# A helical minibinder against chorismate mutase

The starting design was an 81-residue minibinder that lay with its second and third helices against a chorismate mutase from Streptomycetaceae. All structures, and the effect of every sequence change, were predicted by computation rather than measured.

Target sequence: MQTSATEAPAACAAPAASGAPEAADDVQGPEGLIAAERARIDELDARIIDLVRQRMTISETIQQARIAAGGRRLHLSREMEILDHYSQELDRPGRELAMTLLGLCRGR

Starting design: SEREKVVAAMKKEFKKAEGPENGAALFTFEMENAPEEDLEDVVEQFEEIYEKKMKGMSKKTQKIVRKVLRMAKKYVKKLLQ

In silico complex, binder last:
């Protein structure tokens, strides 16, 4: 059984911690914080756009199935539920977001 | 156009109700943007939705909703002639 001396390989801290990480970590200042948080927002926006595109594809599939079955092209009580849900979570801006999503998914 | 005038009138009436309602926003959006062939169904579905919700509304809001439904129905009848 070996001792905790094997954990000395955490010495990676020594070269990286000798000041370069703190200098590189000057992103902790106001400008660095802003840049880091902006990168996180960019990543979130990419995910949001992807989910919107997935939602558009699913909505098109549903619409095609309804048309094939001879049903109504629109189901406004369902769309109302969606608006209510978004409003519940995000208030009036959420309703506006949901309206935009419904427009995108409607077709085009 | 007559469609744009009806939509503007609907927006004006719904503004008289305090606080935006999701139904008002959606109804107005569909009257503005749905294909004309769908507008009879749009009005019919909103009439059904509002019939269920009417008793939970103030009398002022009920009057506004009935007026807006009347305006939308009148426009749709013209389209079907």
């Amino acid at each position: 059984m070996q001792t905790s001396a094997t954990e000395a390989p955490a010495a990676c801290a020594a070269p990286a911690a000798s000041g370069a990480p703190e200098a590189a970590d000057d992103v902790q200042g106001p400008e660095g914080l802003i840049a880091a948080e902006r990168a996180r927002i960019d990543e979130l926006d990419a995910r949001i756009i992807d989910l919107v595109r997935q939602r558009m594809t699913i909505s098109e599939t549903i619409q095609q199935a309804r048309i094939a079955a001879g049903g109504r092209r629109l189901h406004l009580s369902r769309e109302m539920e969606i608006l209510d849900h978004y409003s519940q979570e995000l208030d009036r801006p959420g309703r506006e977001l949901a309206m935009t999503l419904l427009g995108l998914c409607r077709g085009r | 156009s007559e469609r744009e005038k009806v939509v503007a009138a609907m927006k004006k009436e719904f503004k008289k109700a305090e606080g935006p309602e999701n139904g008002a926003a959606l109804f107005t959006f569909e009257m503005e943007n749905a294909p004309e062939e769908d507008l009879e169904d749009v009005v019919e579905q909103f009439e059904e939705i509002y019939e269920k919700k009417m008793k939970g509304m103030s009398k002022k809001t009920q009057k506004i909703v009935r007026k807006v439904l009347r305006m939308a129905k009148k426009y749709v009848k013209k389209l079907l002639q």

The binder's helix 2 covered a helical face of the target. Its Asn22 hydrogen-bonded to target Asp84 and Ser87, and its Ala25 rested on target Arg95. Binder Leu26 lay among target Glu79, Met80, Leu83 and Met99, the last of which also met binder Phe29. Binder Glu30 formed a salt bridge with target Arg106 but sat close to the like charge of target Glu79.

Helix 3 followed a target loop and the start of the helix after it. Binder Asp38, Asp41, Glu44 and Glu48 paired with the loop's Arg72 and Arg73. Binder Val42, Gln45, Phe46 and Ile49 gathered around target Leu76, with Gln45 also hydrogen-bonding to the target backbone.

## Step 1: Positions 46 and 55

Changing phenylalanine 46 to methionine and lysine 55 to glycine improved the modelled interface. Met46 lay against target Leu76, as the phenylalanine had, and position 55 had no lasting contact in either form. A flexible chain may have fitted the leucine better than a rigid ring, but the contacts did not reveal which change mattered. Both were carried into the parent sequence, the best design so far and the basis for the next comparison.

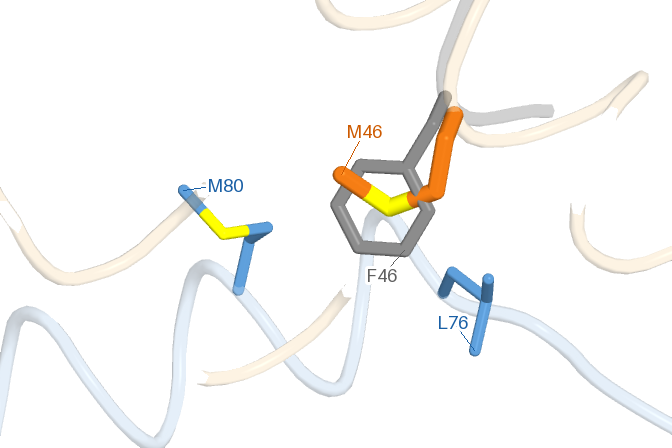
Phenylalanine 46 to methionine beside target Leu76 and Met80, with the old side chain gray, the new one orange and target residues blue. These views use one predicted model apiece and draw its polar contacts as dashes; the description keeps to bonds found in a majority of the models.

## Step 2: Positions 26 and 45

With leucine 26 to tyrosine and glutamine 45 to tyrosine, the modelled interface deteriorated sharply. Tyr26 kept the leucine's neighbors and added a hydrogen bond to target Glu79, but Tyr45 gave up the glutamine's bonds to the backbone of target Leu74 and Leu76. Binder Glu30 and Met46 also came away from Leu76, and binder Glu48 lost its salt bridge to target Arg72. The bulky rings probably disturbed a close fit, and neither was kept.

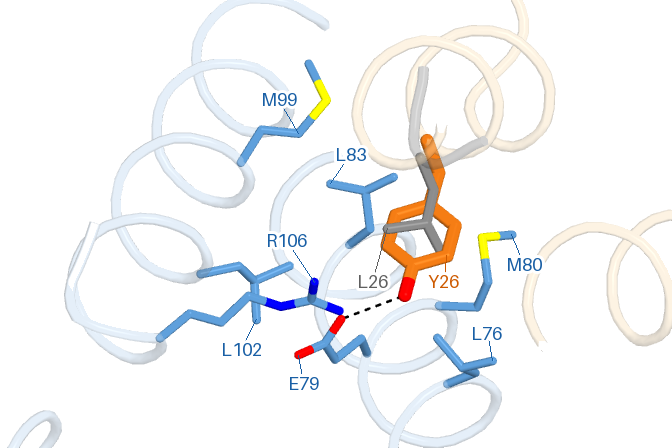
Leucine 26 to tyrosine among target residues including Glu79, Met80 and Leu83.

## Step 3: Position 22

The change of asparagine 22 to phenylalanine made the modelled interface deteriorate. The asparagine had touched target Met80 and Leu83 while hydrogen-bonding to Asp84 and Ser87. The ring, unable to form those bonds, only grazed Met80, and binder Ala25 parted from target Arg95. The site appeared to suit a small polar group, and Asn22 stayed.

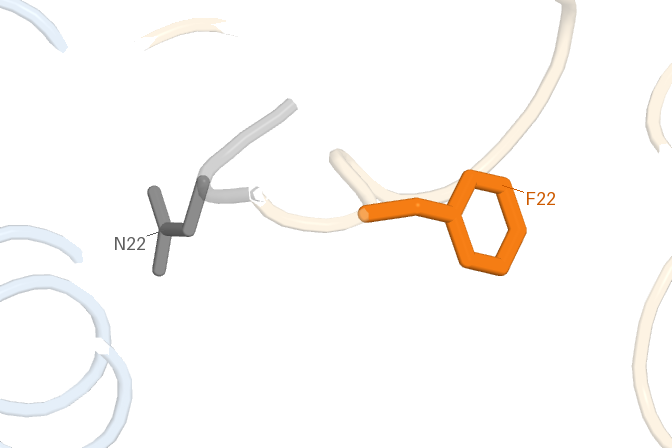
Asparagine 22 to phenylalanine, with the old binder laid onto the new pose.

## Step 4: Positions 26 and 41

Leucine 26 to methionine was paired with aspartate 41 to asparagine, and the modelled interface deteriorated. Met26 met the same target residues as the leucine: Glu79, Met80 and Leu83. Asn41 still touched target Arg72 but, being neutral, lost the salt bridge. That loss was a plausible cause, though a cost from the methionine could not be excluded. Both were dropped.

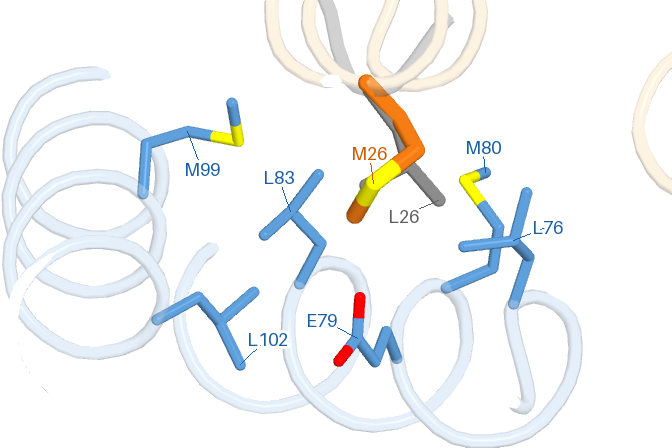
Leucine 26 to methionine, with target Glu79, Met80 and Leu83 among the surrounding residues.

## Step 5: Position 25

After alanine 25 to tryptophan, the modelled interface deteriorated. Both side chains rested on target Arg95, so the much larger ring gained no new partner. The contacts gave no clear reason for the decline, although crowding was possible. The parent sequence kept its alanine.

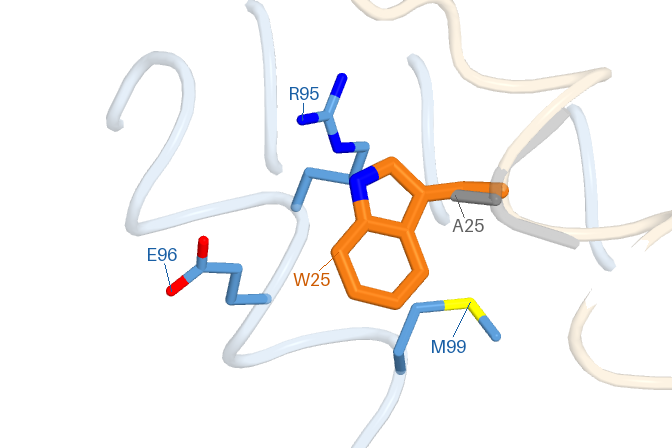
Alanine 25 to tryptophan near target Arg95, Glu96 and Met99.

## Step 6: Positions 42 and 49

Valine 42 to methionine, together with isoleucine 49 to serine, caused the modelled interface to deteriorate. Met42 made fuller contact with target Leu74 and Leu76 than the valine had. However, Ile49 had covered target Leu76, Ser77 and Met80, whereas the small, polar serine only brushed Met80. The loss of that nonpolar cover probably outweighed any gain, and the pair was set aside.

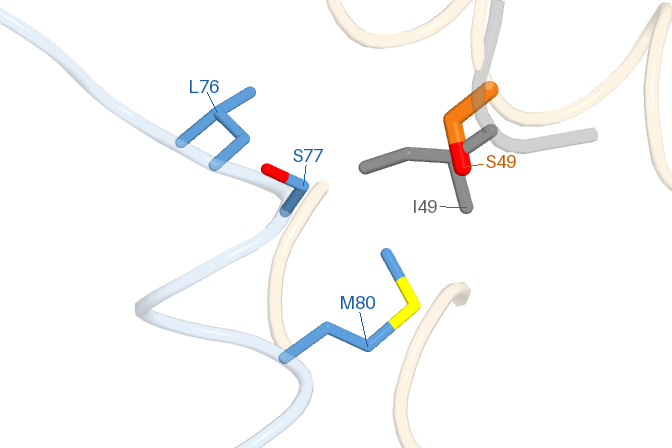
Isoleucine 49 to serine opposite target Leu76, Ser77 and Met80.

## Step 7: Position 46

On changing methionine 46 to serine, the modelled interface deteriorated. The serine scarcely reached target Leu76, and a new contact between binder Asp38 and target Leu74 did not make up the difference. This single change suggested that position 46 needed a nonpolar side chain long enough to meet the leucine. Met46 was retained.

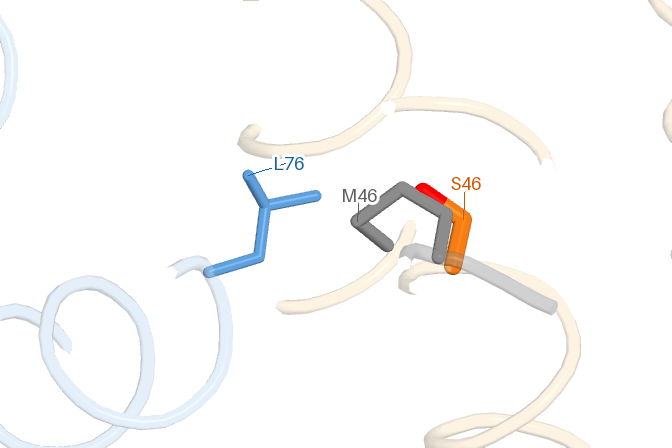
Methionine 46 to serine next to target Leu76.

## Step 8: Positions 46 and 49

Combining methionine 46 to phenylalanine with isoleucine 49 to glutamate made the modelled interface deteriorate severely. The restored Phe46 still met target Leu76, but Glu49 touched only target Ser77, leaving Leu76 and Met80. A charge beside those nonpolar side chains was probably costly, though its share could not be separated from the ring's. Neither change went forward.

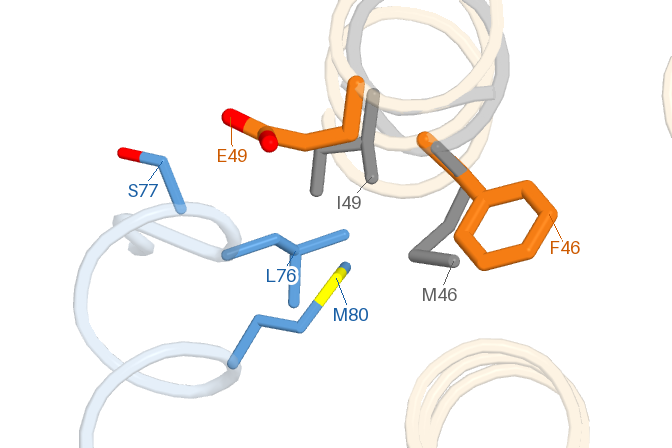
Isoleucine 49 to glutamate and methionine 46 to phenylalanine, with target Leu76, Ser77 and Met80.

## Step 9: Position 53

With lysine 53 to arginine, the modelled interface improved. The lysine had only skimmed target Met80, whereas the arginine lay against it and formed a salt bridge with target Asp84. Binder Asn22 gained a hydrogen bond to the backbone of target Leu83, and binder Ala25 reached target Met99, although binder Leu26 left Leu83. Since the charge was unchanged, arginine's longer reach and broader tip may have been responsible. Arg53 joined the parent sequence.

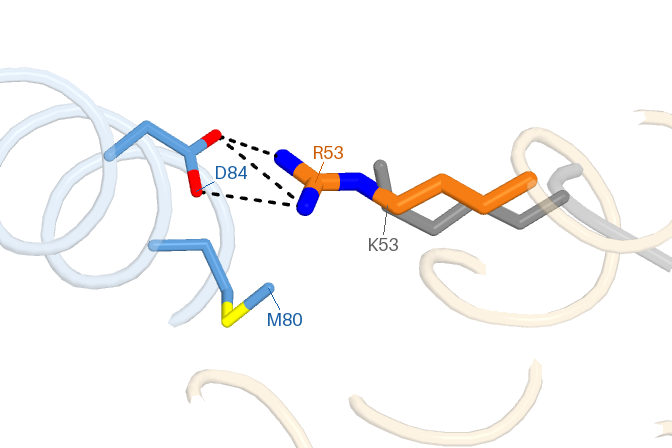
Lysine 53 to arginine beside target Met80 and Asp84.

## Step 10: Positions 23 and 53

Glycine 23 to phenylalanine and arginine 53 to aspartate left the modelled interface about the same. Position 23 barely met target Met80 in either form, and Asp53 lost the arginine's hold on target Met80 and Asp84. Elsewhere, binder Asn22 traded some contacts for one with target Arg95, and binder Glu44 paired with target Arg72. These shifts did not clearly explain why losing the arginine was tolerated. The parent sequence stood.

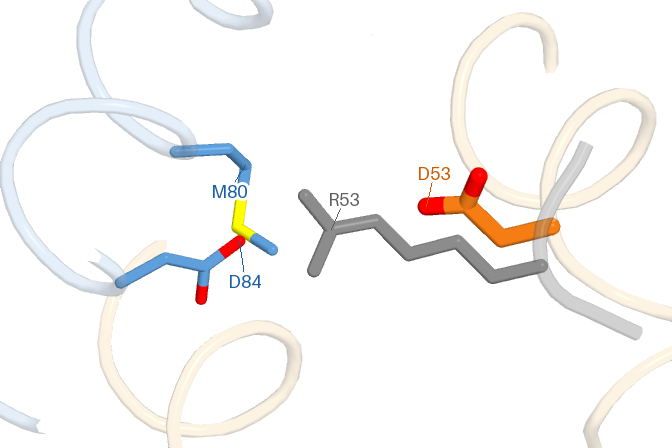
Arginine 53 to aspartate, shown with target Met80 and Asp84.

## Step 11: Positions 29 and 34

After phenylalanine 29 to tyrosine and alanine 34 to serine, the modelled interface was essentially unchanged. Tyr29 stayed on target Met99 but left Gly103, while Ser34, in a binder loop, made only glancing contact with target Leu74, Arg106 and Arg108. Neither added hydroxyl found a steady hydrogen bond to the target, and neither change was adopted.

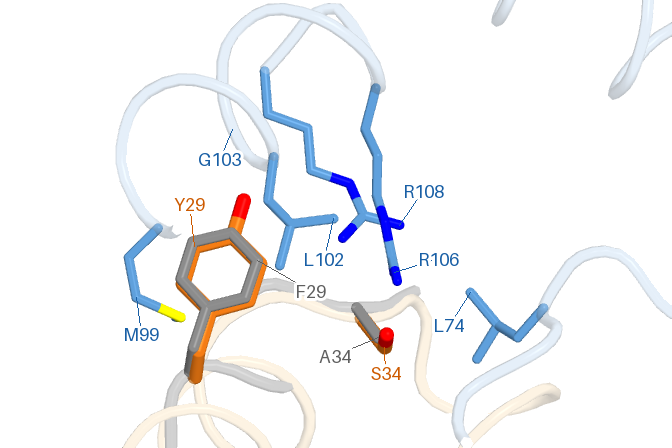
Phenylalanine 29 to tyrosine and alanine 34 to serine, with target residues including Met99, Gly103, Arg106 and Arg108.

## Step 12: Positions 22 and 30

When asparagine 22 to phenylalanine came with glutamate 30 to glutamine, the modelled interface deteriorated greatly. Phe22 again forfeited the asparagine's hydrogen bonds, and binder Ala25 lifted off target Arg95 and Met99. Gln30 exchanged the salt bridge with target Arg106 for a hydrogen bond to target Glu79. Step 3 implicated the phenylalanine, but the glutamine's part was uncertain. Both were discarded.

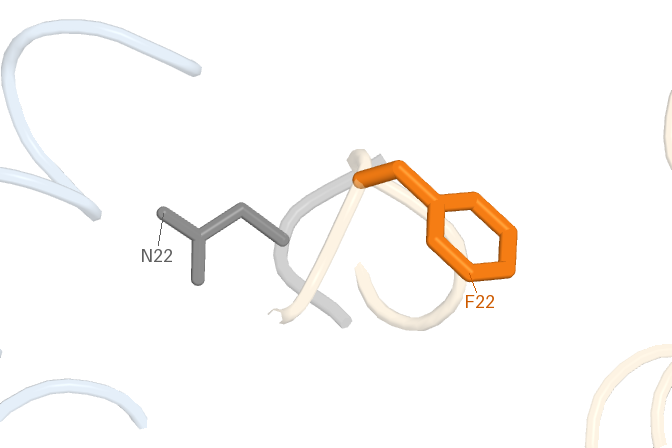
Asparagine 22 to phenylalanine, with the old binder superimposed on the new pose.

## Step 13: Positions 22 and 44

Asparagine 22 to isoleucine and glutamate 44 to serine brought a large deterioration in the modelled interface. Ile22 touched target Met80, Leu83, Asp84 and Arg95 but made no hydrogen bonds, while position 44 only grazed target Arg72 before and after. Binder Val42 and Arg53 also lost their respective contacts with target Leu76 and Met80. Filling the space at position 22 seemed no substitute for polar bonding, and the pair was not kept.

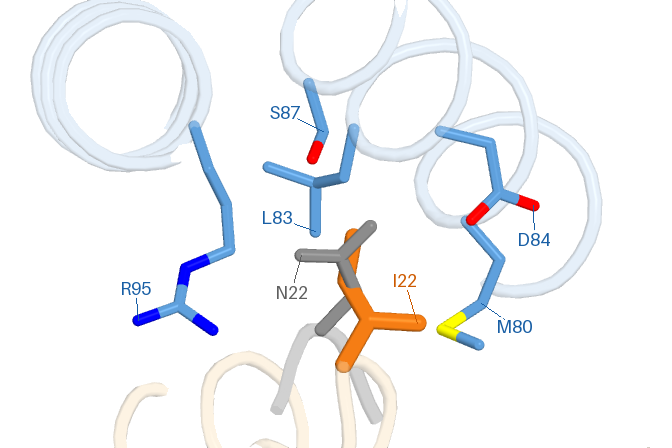
Asparagine 22 to isoleucine among target Met80, Leu83, Asp84, Ser87 and Arg95.

## Step 14: Positions 33 and 45

Changing asparagine 33 to lysine and glutamine 45 to isoleucine made the modelled interface deteriorate. Asn33 had rested on target Arg108 and bonded to it through the binder backbone, whereas the like-charged lysine hardly touched it. Ile45 stayed against target Leu76 but had no amide to bond with the backbone of target Leu74 and Leu76. Either loss could have accounted for the result, and the parent sequence was retained.

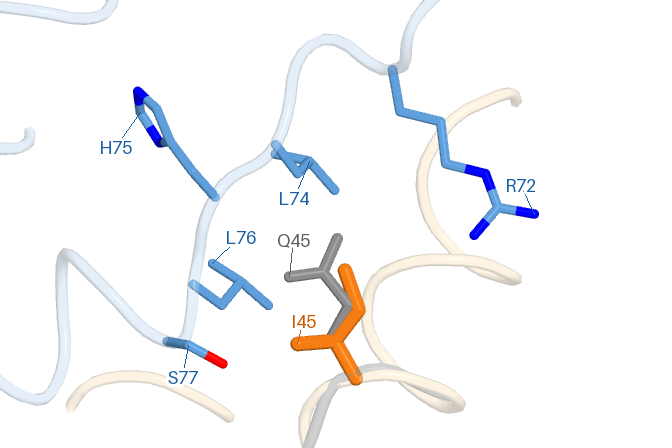
Glutamine 45 to isoleucine alongside target Arg72, Leu74, His75, Leu76 and Ser77.

## Step 15: Position 29

With phenylalanine 29 to aspartate, the modelled interface held roughly level. Asp29 still touched target Met99, left Gly103 and formed a salt bridge with target Arg106, while binder Glu30 gained one with target Arg108. Charge pairing may have offset the loss of the ring's surface. The parent sequence kept Phe29.

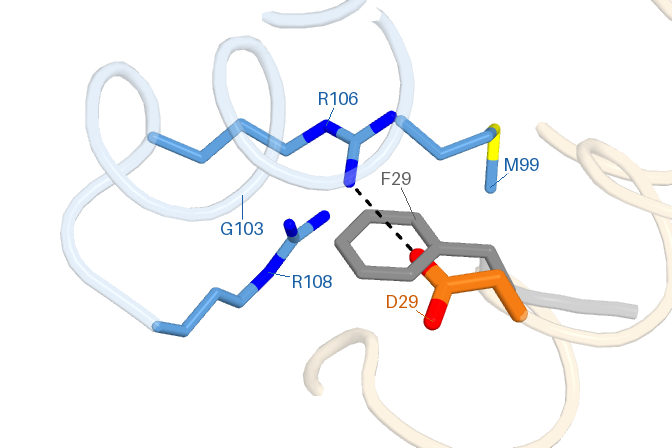
Phenylalanine 29 to aspartate near target Met99, Gly103, Arg106 and Arg108.

## Step 16: Position 53

Following arginine 53 to methionine, the modelled interface deteriorated. The methionine held neither target Met80 nor Asp84, and binder Asn22 lost its bond to the backbone of target Leu83. Arginine therefore stayed. Its contacts seemed useful but not indispensable, since they had also vanished in step 10, where the accompanying change or shifts elsewhere may have compensated.

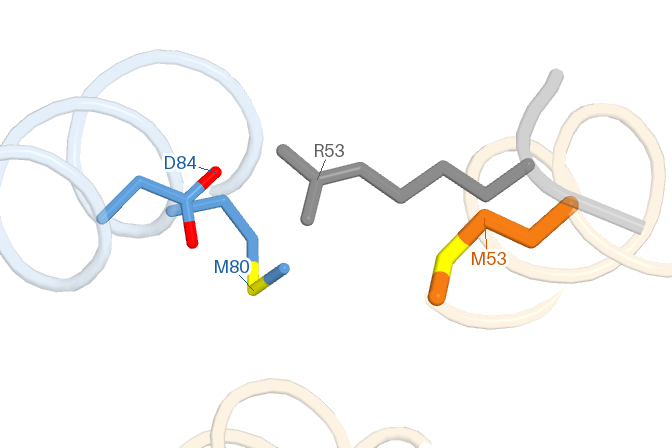
Arginine 53 to methionine, with target Met80 and Asp84.

## Step 17: Positions 22 and 38

Asparagine 22 to isoleucine was combined with aspartate 38 to tyrosine, and the modelled interface deteriorated steeply. Ile22 again sat against the target without hydrogen bonds. Tyr38 replaced the salt bridge to target Arg73 with a hydrogen bond and close contact. The resemblance to step 13 pointed toward position 22, though isoleucine was never tried alone there. Both changes were dropped.

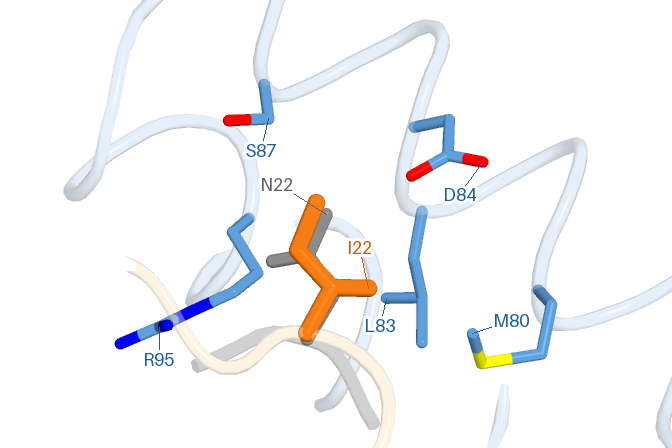
Asparagine 22 to isoleucine facing target Met80, Leu83, Asp84, Ser87 and Arg95.

## Step 18: Positions 30 and 50

Glutamate 30 to threonine was combined with tyrosine 50 to phenylalanine, and the modelled interface improved. Thr30 gave up the contact with target Leu76 and the salt bridge to target Arg106, instead lying against that arginine and hydrogen-bonding to it. Binder Phe29 also reached Arg106, and binder Leu26 regained target Leu83. Removing a negative charge near target Glu79 may have helped. Position 50 had no steady target contact, but an effect within the binder remained possible. Both changes entered the parent sequence.

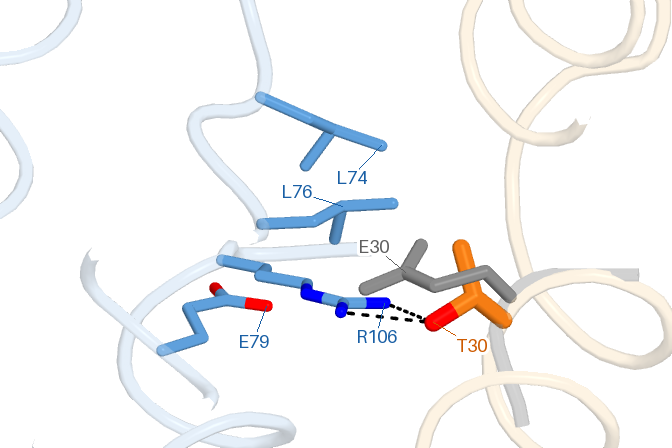
Glutamate 30 to threonine among target Leu74, Leu76, Glu79 and Arg106.

## Step 19: Positions 28 and 30

With threonine 28 to isoleucine and threonine 30 to aspartate, the modelled interface deteriorated. Position 28 made no lasting contact in either form. Asp30 restored a salt bridge with target Arg106 but placed a negative charge close to target Glu79. Repulsion there would fit the previous step too, although neither step isolated position 30. The changes were not kept.

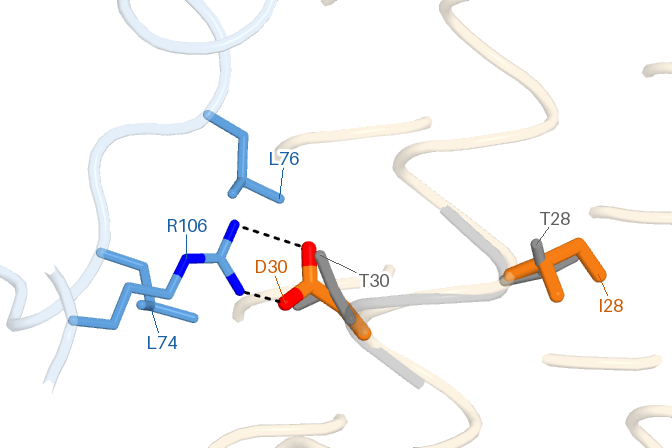
Threonine 30 to aspartate and threonine 28 to isoleucine, with target Leu74, Leu76 and Arg106.

## The final design

The best design of the series came from step 18. It differed from the start in carrying Thr30, Met46, Phe50, Arg53 and Gly55, and its modelled interface was greatly improved and confidently predicted.

Final design: SEREKVVAAMKKEFKKAEGPENGAALFTFTMENAPEEDLEDVVEQMEEIFEKRMGGMSKKTQKIVRKVLRMAKKYVKKLLQ

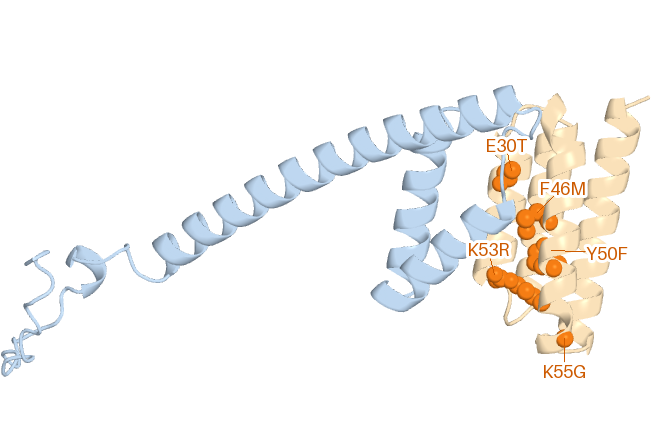
The whole final complex, with the target pale blue, the binder pale orange and the side chains that differ from the start as orange spheres.

## What the predictions favored

The predictions favored a nonpolar center over target Leu76, Met80 and Leu83, flanked by hydrogen-bonding amides. The clearest case was binder Asn22, bonded to target Asp84 and Ser87: every variant with a nonpolar residue there fared worse. Binder Gln45 appeared to play a similar part at the backbone of target Leu74 and Leu76, though it was only replaced alongside other changes.

Between these amides, medium-sized nonpolar side chains were favored at binder positions 26, 46 and 49, with leucine, methionine and isoleucine the best combination seen. Alanine was preferred to tryptophan at position 25.

At the edges, the best design kept binder Asp38 and Asp41 opposite target Arg73 and Arg72. At binder position 53, near target Asp84, arginine outperformed lysine and methionine. Neutral Thr30 appeared to suit the site between target Arg106 and Glu79, where an acid met both attraction and repulsion. Binder position 29 was more permissive, tolerating aspartate and, in a paired change, tyrosine.

The predictions argued against nonpolar residues at binder position 22, a bulky ring at 25 and a short polar residue at 46. With less certainty, because the changes came in pairs, they also argued against tyrosine at 26, an acid at 30, loss of the charge at 41, loss of the amide at 45, and a polar or charged residue at 49.